# Minibinder design against the Gll1199 protein

The target was the bacterial protein Gll1199.

Target sequence: MSLEEAASFTIQPLQQFHERSLFASGNESLDRYLKQQATQDLRRYAAATFVLTQKRSTTVIGYYTLAMTGVVLTSFPPEIQKRLPRYPVVPAVLLGRLARDQRCSAMGLGKLLLLDALSRSFRSEIPAAAVVIDAFDEQATGFYCKYGFVPFLDSTQRLFLPMTTITKLVRPDAP

Starting binder sequence: MSEYEKVLQEIVKEAKEALEEFVKGEYAPIYAVMLAYMLEYLVKSEKITDEEEKKKLFEEYKEKMKKFLEEVKEYVKKNQ

Structure prediction before any mutation:
Amino acid sequence: MSLEEAASFTIQPLQQFHERSLFASGNESLDRYLKQQATQDLRRYAAATFVLTQKRSTTVIGYYTLAMTGVVLTSFPPEIQKRLPRYPVVPAVLLGRLARDQRCSAMGLGKLLLLDALSRSFRSEIPAAAVVIDAFDEQATGFYCKYGFVPFLDSTQRLFLPMTTITKLVRPDAP
Amino acid sequence: MSEYEKVLQEIVKEAKEALEEFVKGEYAPIYAVMLAYMLEYLVKSEKITDEEEKKKLFEEYKEKMKKFLEEVKEYVKKNQ
Repeated sequence: MSLEEAASFTIQPLQQFHERSLFASGNESLDRYLKQQATQDLRRYAAATFVLTQKRSTTVIGYYTLAMTGVVLTSFPPEIQKRLPRYPVVPAVLLGRLARDQRCSAMGLGKLLLLDALSRSFRSEIPAAAVVIDAFDEQATGFYCKYGFVPFLDSTQRLFLPMTTITKLVRPDAP
Repeated sequence: MSEYEKVLQEIVKEAKEALEEFVKGEYAPIYAVMLAYMLEYLVKSEKITDEEEKKKLFEEYKEKMKKFLEEVKEYVKKNQ
């Protein structure tokens, strides 16, 4: 994606002024969530929604959600487990939903949404061992695997990206 | 390889610094493109064991990321 293309978009928390009634991703469950549940989930401390719009537009053309979750430690591959504290359940960020409107022809919107979600997860003051997603089909699995997500030992539908990989995206300032 | 990673991480940091006053909030799509380059590098680099192939990949991403960084600096300058 070129700089000019990226500069034409905005990603921000879902707000009351966003127009979401016509959102159509090709998945009815994801569409209904954005239209009918996302605001309630925020108010009930269940998940936060972040939306993609064209610059100077209020029309939602993509979104993702973040929530806090727990992962059973032994679900991780052994090489990851040994680097984690020996707690039965470790904290993680659930990237529970990621969708884009089918009518938008711009390529790479999924990439923008994913990397924004990873950046936001890394900047959280509350630590997490990984970002976790649920992939329902081979296309979603292929997309996340391209960006380094790998399956847990106990499920082929759950994938994760370790926070240690995400922290490598930006070098922190030296003390 | 932490030396190659450090060089690329500095490019990401420069992009973030150039965007901080321009970008309202923490989540500009422009910054996401630079992060995507870095993540793509990390994913590909981990699959390579040959040192010459690792160096070739590093030089490829260094060139891409430096070009994008110059575009970011130019964009910010024009849009103050």

All structures and binding outcomes described here were predicted by computation, not measured.

## 1. Positions 33 and 38

Mutating valine 33 to glutamine and methionine 38 to tyrosine, both in binder helix 2, gave a design that ranked lower than the parent sequence, and both were dropped. Val33 had grazed target Met1, Ala6 and Leu112, whereas glutamine hydrogen-bonded to Lys111. Tyr38 lay against target Leu169, as methionine had. A polar group may have suited the first, nonpolar site poorly, but neither mutation was tested alone.

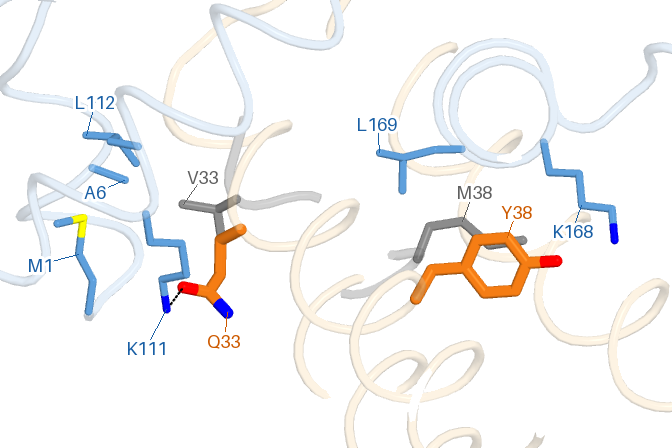
Valine 33 to glutamine and methionine 38 to tyrosine, with old side chains gray, new ones orange, and target residues including Lys111 and Leu169 blue. Here and below, any dashes link polar atoms that lie close in one sampled model; the text follows the consensus of the predictions, so the two can differ.

## 2. Positions 5 and 75

Glutamate 5 to aspartate (helix 1) with tyrosine 75 to phenylalanine (helix 3) ranked about level with the parent sequence, which was retained. The shorter acid lost a faint contact with target Lys168. Phe75 still covered target Leu3 and Ala7 but lacked the hydroxyl that had bonded to Lys55, suggesting that this bond mattered little.

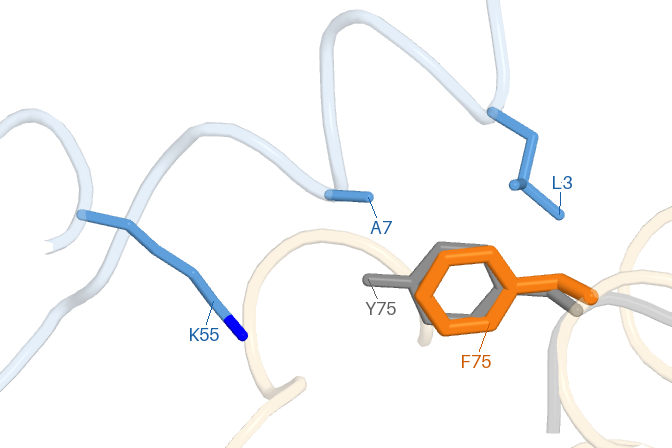
Tyrosine 75 to phenylalanine, with target Leu3, Ala7 and Lys55.

## 3. Positions 9 and 36

With glutamine 9 to tyrosine (helix 1) and alanine 36 to tyrosine (helix 2), the design ranked far lower and was discarded. Gln9 had hydrogen-bonded to the backbone of target Lys168. Tyr9 instead stretched along Leu169 to Pro172 and bonded to the Val170 backbone. Tyr36 kept alanine's contacts with target Lys111 and Leu115 and added Tyr147. Either the lost bond or crowding by the rings could have been responsible.

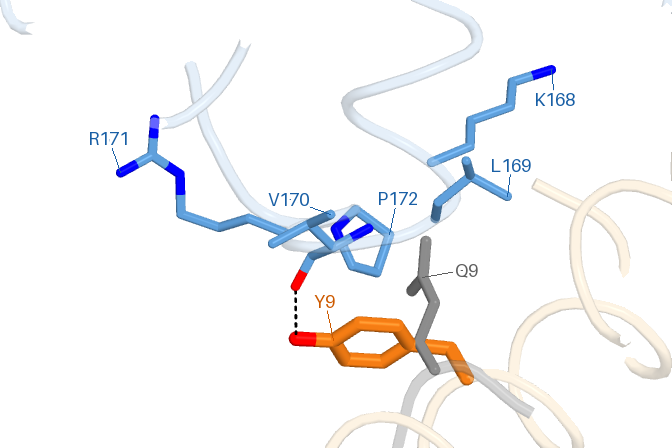
Glutamine 9 to tyrosine, with target Lys168 through Pro172.

## 4. Position 27

Tyrosine 27 to glycine, in helix 2, ranked higher and became the parent sequence. The tyrosine had only brushed target Arg123, and glycine made no lasting contact. The contacts did not explain the gain, though losing the ring may have helped neighboring residues settle.

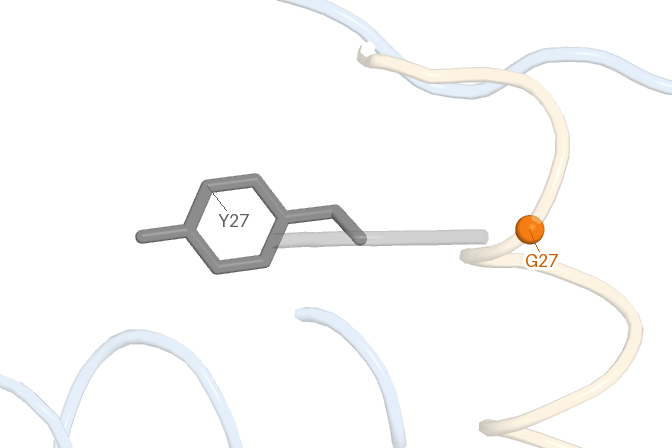
Tyrosine 27 to glycine, with the old binder laid onto the new pose and no target residue close enough to draw.

## 5. Positions 5 and 9

Combining glutamate 5 to aspartate with glutamine 9 to phenylalanine ranked lower, so the parent sequence stood. Asp5 again fell short of target Lys168. Phe9 lay along target Leu169 to Pro172 but could not hydrogen-bond to the Lys168 backbone, and binder Glu10 lost a salt bridge to target Arg171. Design 2 had tolerated Asp5, which made Phe9 the likelier cause without isolating it.

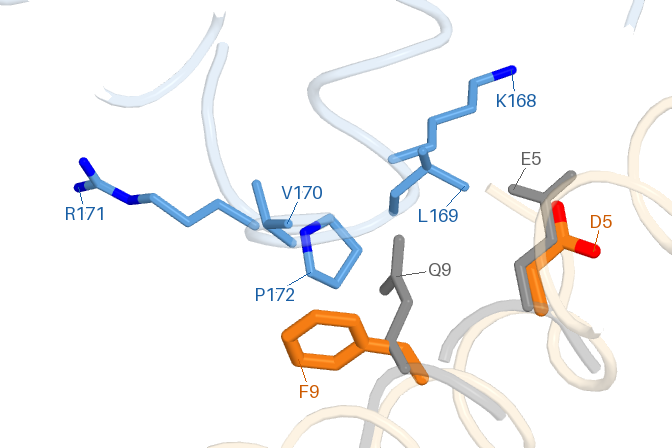
Glutamine 9 to phenylalanine and glutamate 5 to aspartate, with target Lys168 through Pro172.

## 6. Position 12

Changing valine 12 to aspartate in helix 1 ranked far lower and was rejected. Valine had rested against target Val170, while the mutant could not be placed reliably on the target. A charge at this hydrophobic contact probably disrupted the interface or the binder's own fold.

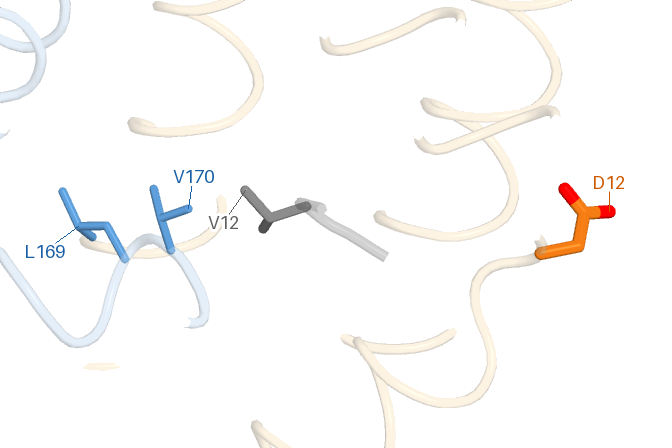
Valine 12 to aspartate, laid onto the earlier design's pose, with target Leu169 and Val170.

## 7. Position 24

The design carrying lysine 24 to glutamate, in helix 2, ranked higher and replaced the parent sequence. Neither side chain held a steady target contact here, but neighboring binder Gly25 gained a backbone-to-backbone hydrogen bond with Ile11, on a target strand. The benefit may have come from that bond, or from a charge better matched to the target's basic residues.

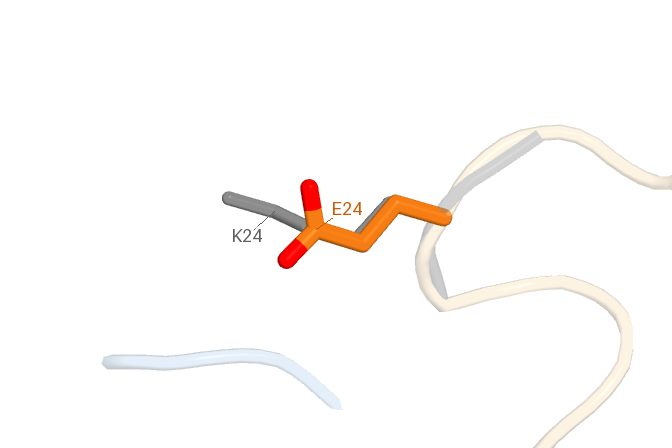
Lysine 24 to glutamate, with no target residue near enough to draw.

## 8. Position 9

Glutamine 9 to aspartate ranked far lower and was not kept. Glutamine had bonded to the target's Lys168 backbone and rested on Val170 and Arg171, whereas aspartate only skimmed Leu169 to Arg171. Aspartate is shorter and has no side-chain hydrogen to donate to a backbone carbonyl. All three replacements at this position lost the Lys168 bond, suggesting that it was an anchor.

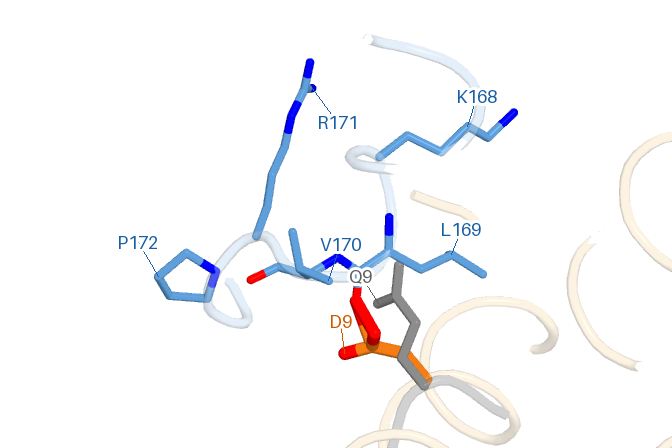
Glutamine 9 to aspartate, with target Lys168 through Pro172.

## 9. Position 29

Mutating proline 29 to tyrosine in helix 2 ranked far lower, leaving the parent sequence in place. Proline had nestled against target Ala6, Phe9, Thr10 and Ile11. Tyrosine lost Thr10 and reached further, to Met1, Leu52, Leu109 and Leu112, while the bond between binder Gly25 and target Ile11 disappeared. The large ring probably pushed the binder off the strand.

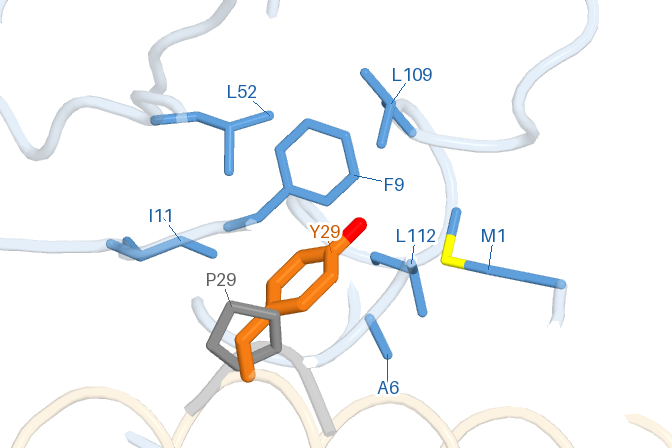
Proline 29 to tyrosine, with target residues including Phe9, Ile11, Leu109 and Leu112.

## 10. Position 71

A lower rank followed glutamate 71 to phenylalanine in helix 3, and the mutation was dropped. Glutamate had touched target Leu3, and the ring added Glu4 and Ala7. Meanwhile binder Pro29, Ile30 and Ala36 lost contact with target Thr10, Ala6 and Lys111, respectively. The extra hydrophobic surface brought no predicted benefit.

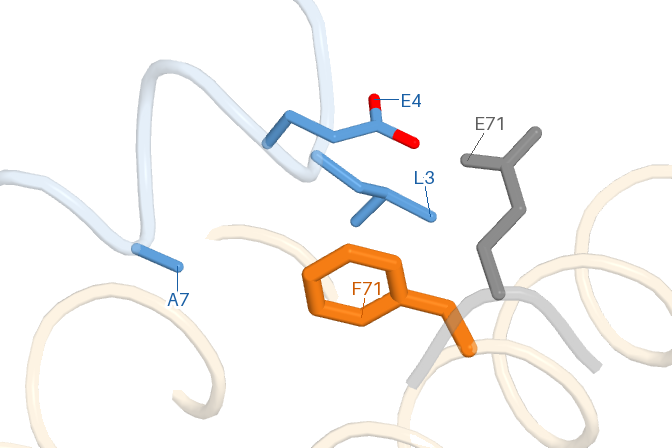
Glutamate 71 to phenylalanine, with target Leu3, Glu4 and Ala7.

## 11. Positions 30 and 32

Isoleucine 30 to tryptophan together with alanine 32 to phenylalanine, both in helix 2, ranked far lower and was discarded. Trp30 kept isoleucine's contacts with target Ala6 and Ala7 and added a hydrogen bond to the Leu3 backbone. Position 32 left target Leu112 for Leu115, Asp116 and Ser119. Binder Gly25 and Pro29 lost their hold on target Thr10 and Ile11, suggesting that one or both rings displaced the helix.

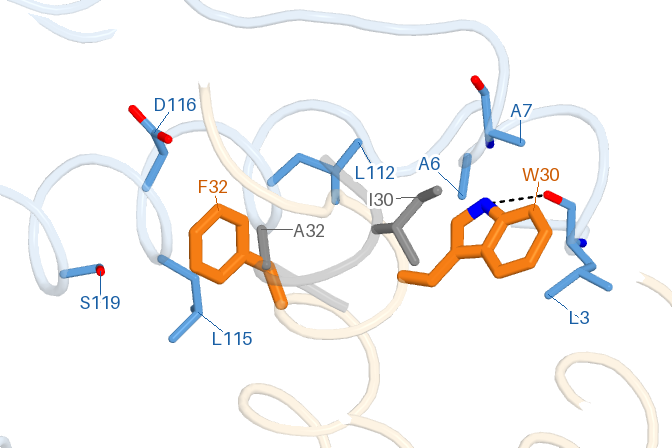
Alanine 32 to phenylalanine and isoleucine 30 to tryptophan, with target residues including Leu3, Ala6, Leu112 and Leu115.

## 12. Position 42

Leucine 42 to tryptophan, further along helix 2, ranked lower and was set aside. Leucine had leaned on target Lys168, whereas tryptophan met Thr165 and Leu169. Binder Glu40 gained contacts with target Lys146 and Tyr147, but Gly25 and Pro29 let go of the strand at Thr10 and Ile11. Bulk at one end of the helix may have tilted the other away.

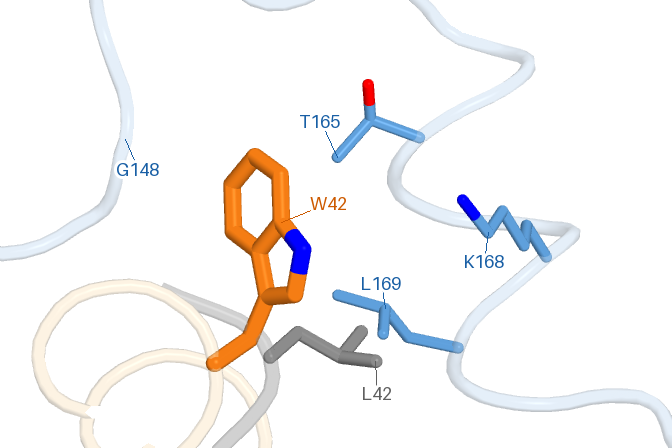
Leucine 42 to tryptophan, with target Thr165, Lys168 and Leu169.

## 13. Position 71

With glutamate 71 to valine, the design ranked lower and the parent sequence was kept. Valine touched target Leu3 as glutamate had, and binder Glu26 gained a salt bridge to target Lys55, so the contacts did not account for the decline. Since phenylalanine had also ranked lower, this position may have preferred a polar or charged residue.

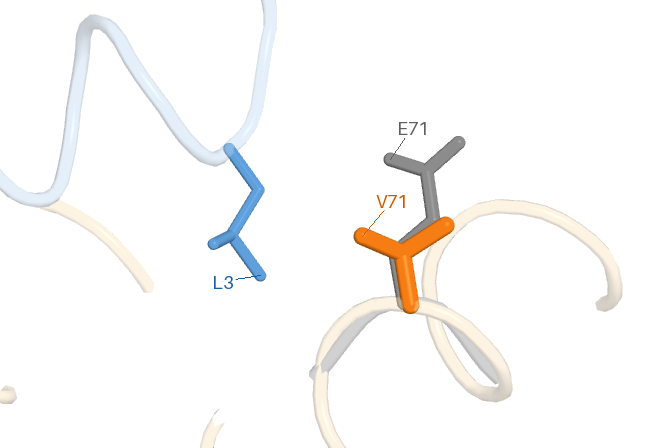
Glutamate 71 to valine, with target Leu3.

## 14. Position 42

Leucine 42 to tyrosine ranked lower and was not carried forward. Tyrosine preserved the contact with target Lys168, hydrogen-bonded to it and reached Thr165. However, binder Gly25 and Pro29 lost the same strand contacts as with tryptophan, supporting the idea that a ring here shifted the helix.

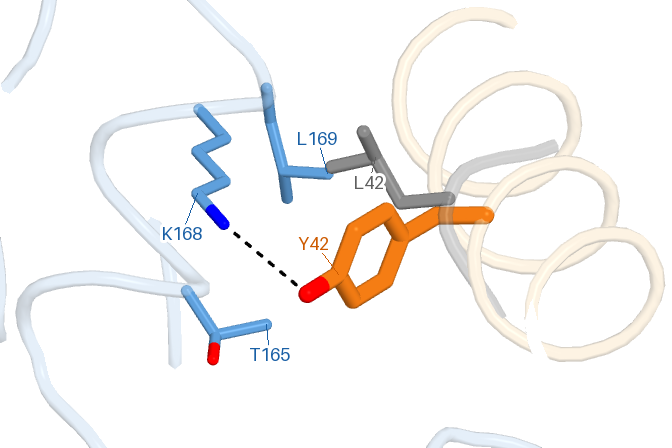
Leucine 42 to tyrosine, with target Thr165, Lys168 and Leu169.

## 15. Positions 25 and 39

Pairing glycine 25 to alanine with leucine 39 to methionine, both in helix 2, ranked higher and gave a new parent sequence. Ala25 kept the backbone bond to target Ile11 and added contact with Gln12. Met39 stayed against target Tyr147 and Leu169 but gave up leucine's contact with Leu115. Alanine's helix preference or methionine's flexibility could have helped, but their contributions were not separated.

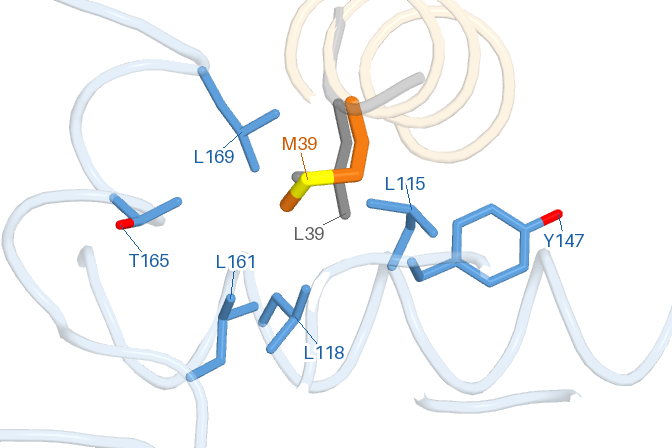
Leucine 39 to methionine, with target residues including Leu115, Tyr147 and Leu169.

## 16. Position 37

Tyrosine 37 to leucine, in helix 2, left the rank essentially unchanged and was not adopted. Neither residue touched the target consistently, which probably explained the tolerance. A salt bridge between binder Glu10 and target Arg171 appeared without evident benefit.

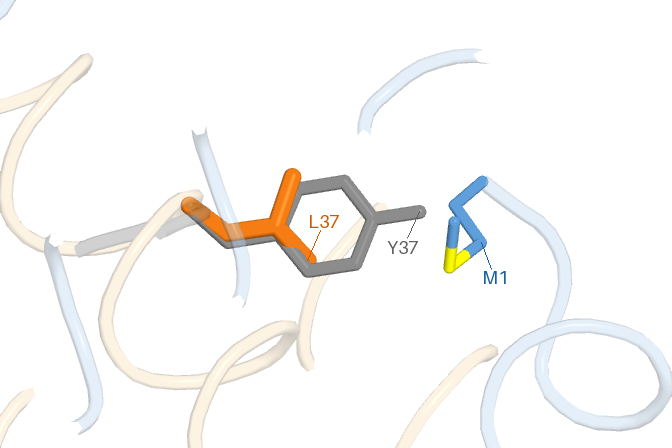
Tyrosine 37 to leucine, with target Met1.

## The best design

Design 15 was the best overall, ranking far higher than the start, with a confidently predicted interface. It carried lysine 24 to glutamate, glycine 25 to alanine, tyrosine 27 to glycine and leucine 39 to methionine. In its final model, binder Glu24 formed a salt bridge with target Arg123.

Final binder sequence: MSEYEKVLQEIVKEAKEALEEFVEAEGAPIYAVMLAYMMEYLVKSEKITDEEEKKKLFEEYKEKMKKFLEEVKEYVKKNQ

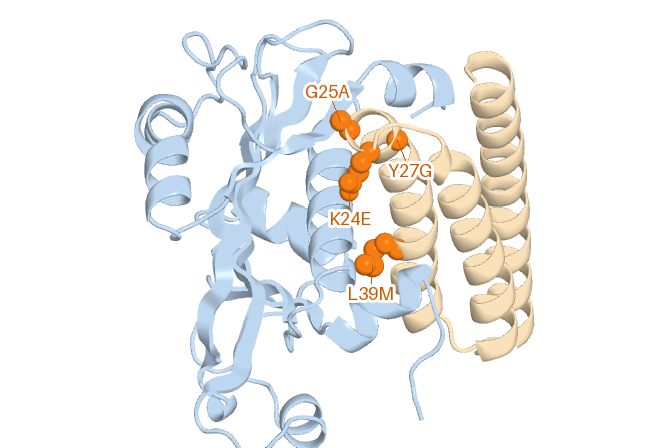
The final complex, with the target pale blue, the binder pale orange and side chains that differ from the start as orange spheres.

## What the predictions favored

The predictions favored a closely fitting, mostly nonpolar helix 2. Binder Pro29 and Ile30 met the target's Ala6 to Ile11 stretch, Ala32 and Ala36 sat against Leu112 and Leu115, and Leu35, Met38, Met39, Leu42 and Val43 covered the surface around Leu115, Tyr147, Lys168 and Leu169. In helix 3, Phe68, Val72 and Tyr75 gathered around target Leu3.

Polar contacts flanked this patch: binder Gln9 to the target's Lys168 backbone, the Ala25 backbone to Ile11, and Glu24 to Arg123. The predictions also preferred a hydrophobic valine at binder position 12, glycine over tyrosine at 27 and glutamate at 71.

They argued against aspartate at binder positions 9 and 12, and against aromatic rings at 29, 42 and 71. Designs with rings at 9, 30, 32, 36 or 38 also ranked lower, though always alongside another mutation. Larger side chains often touched more of the target, but the predictions favored compact ones that preserved the backbone hydrogen bonds.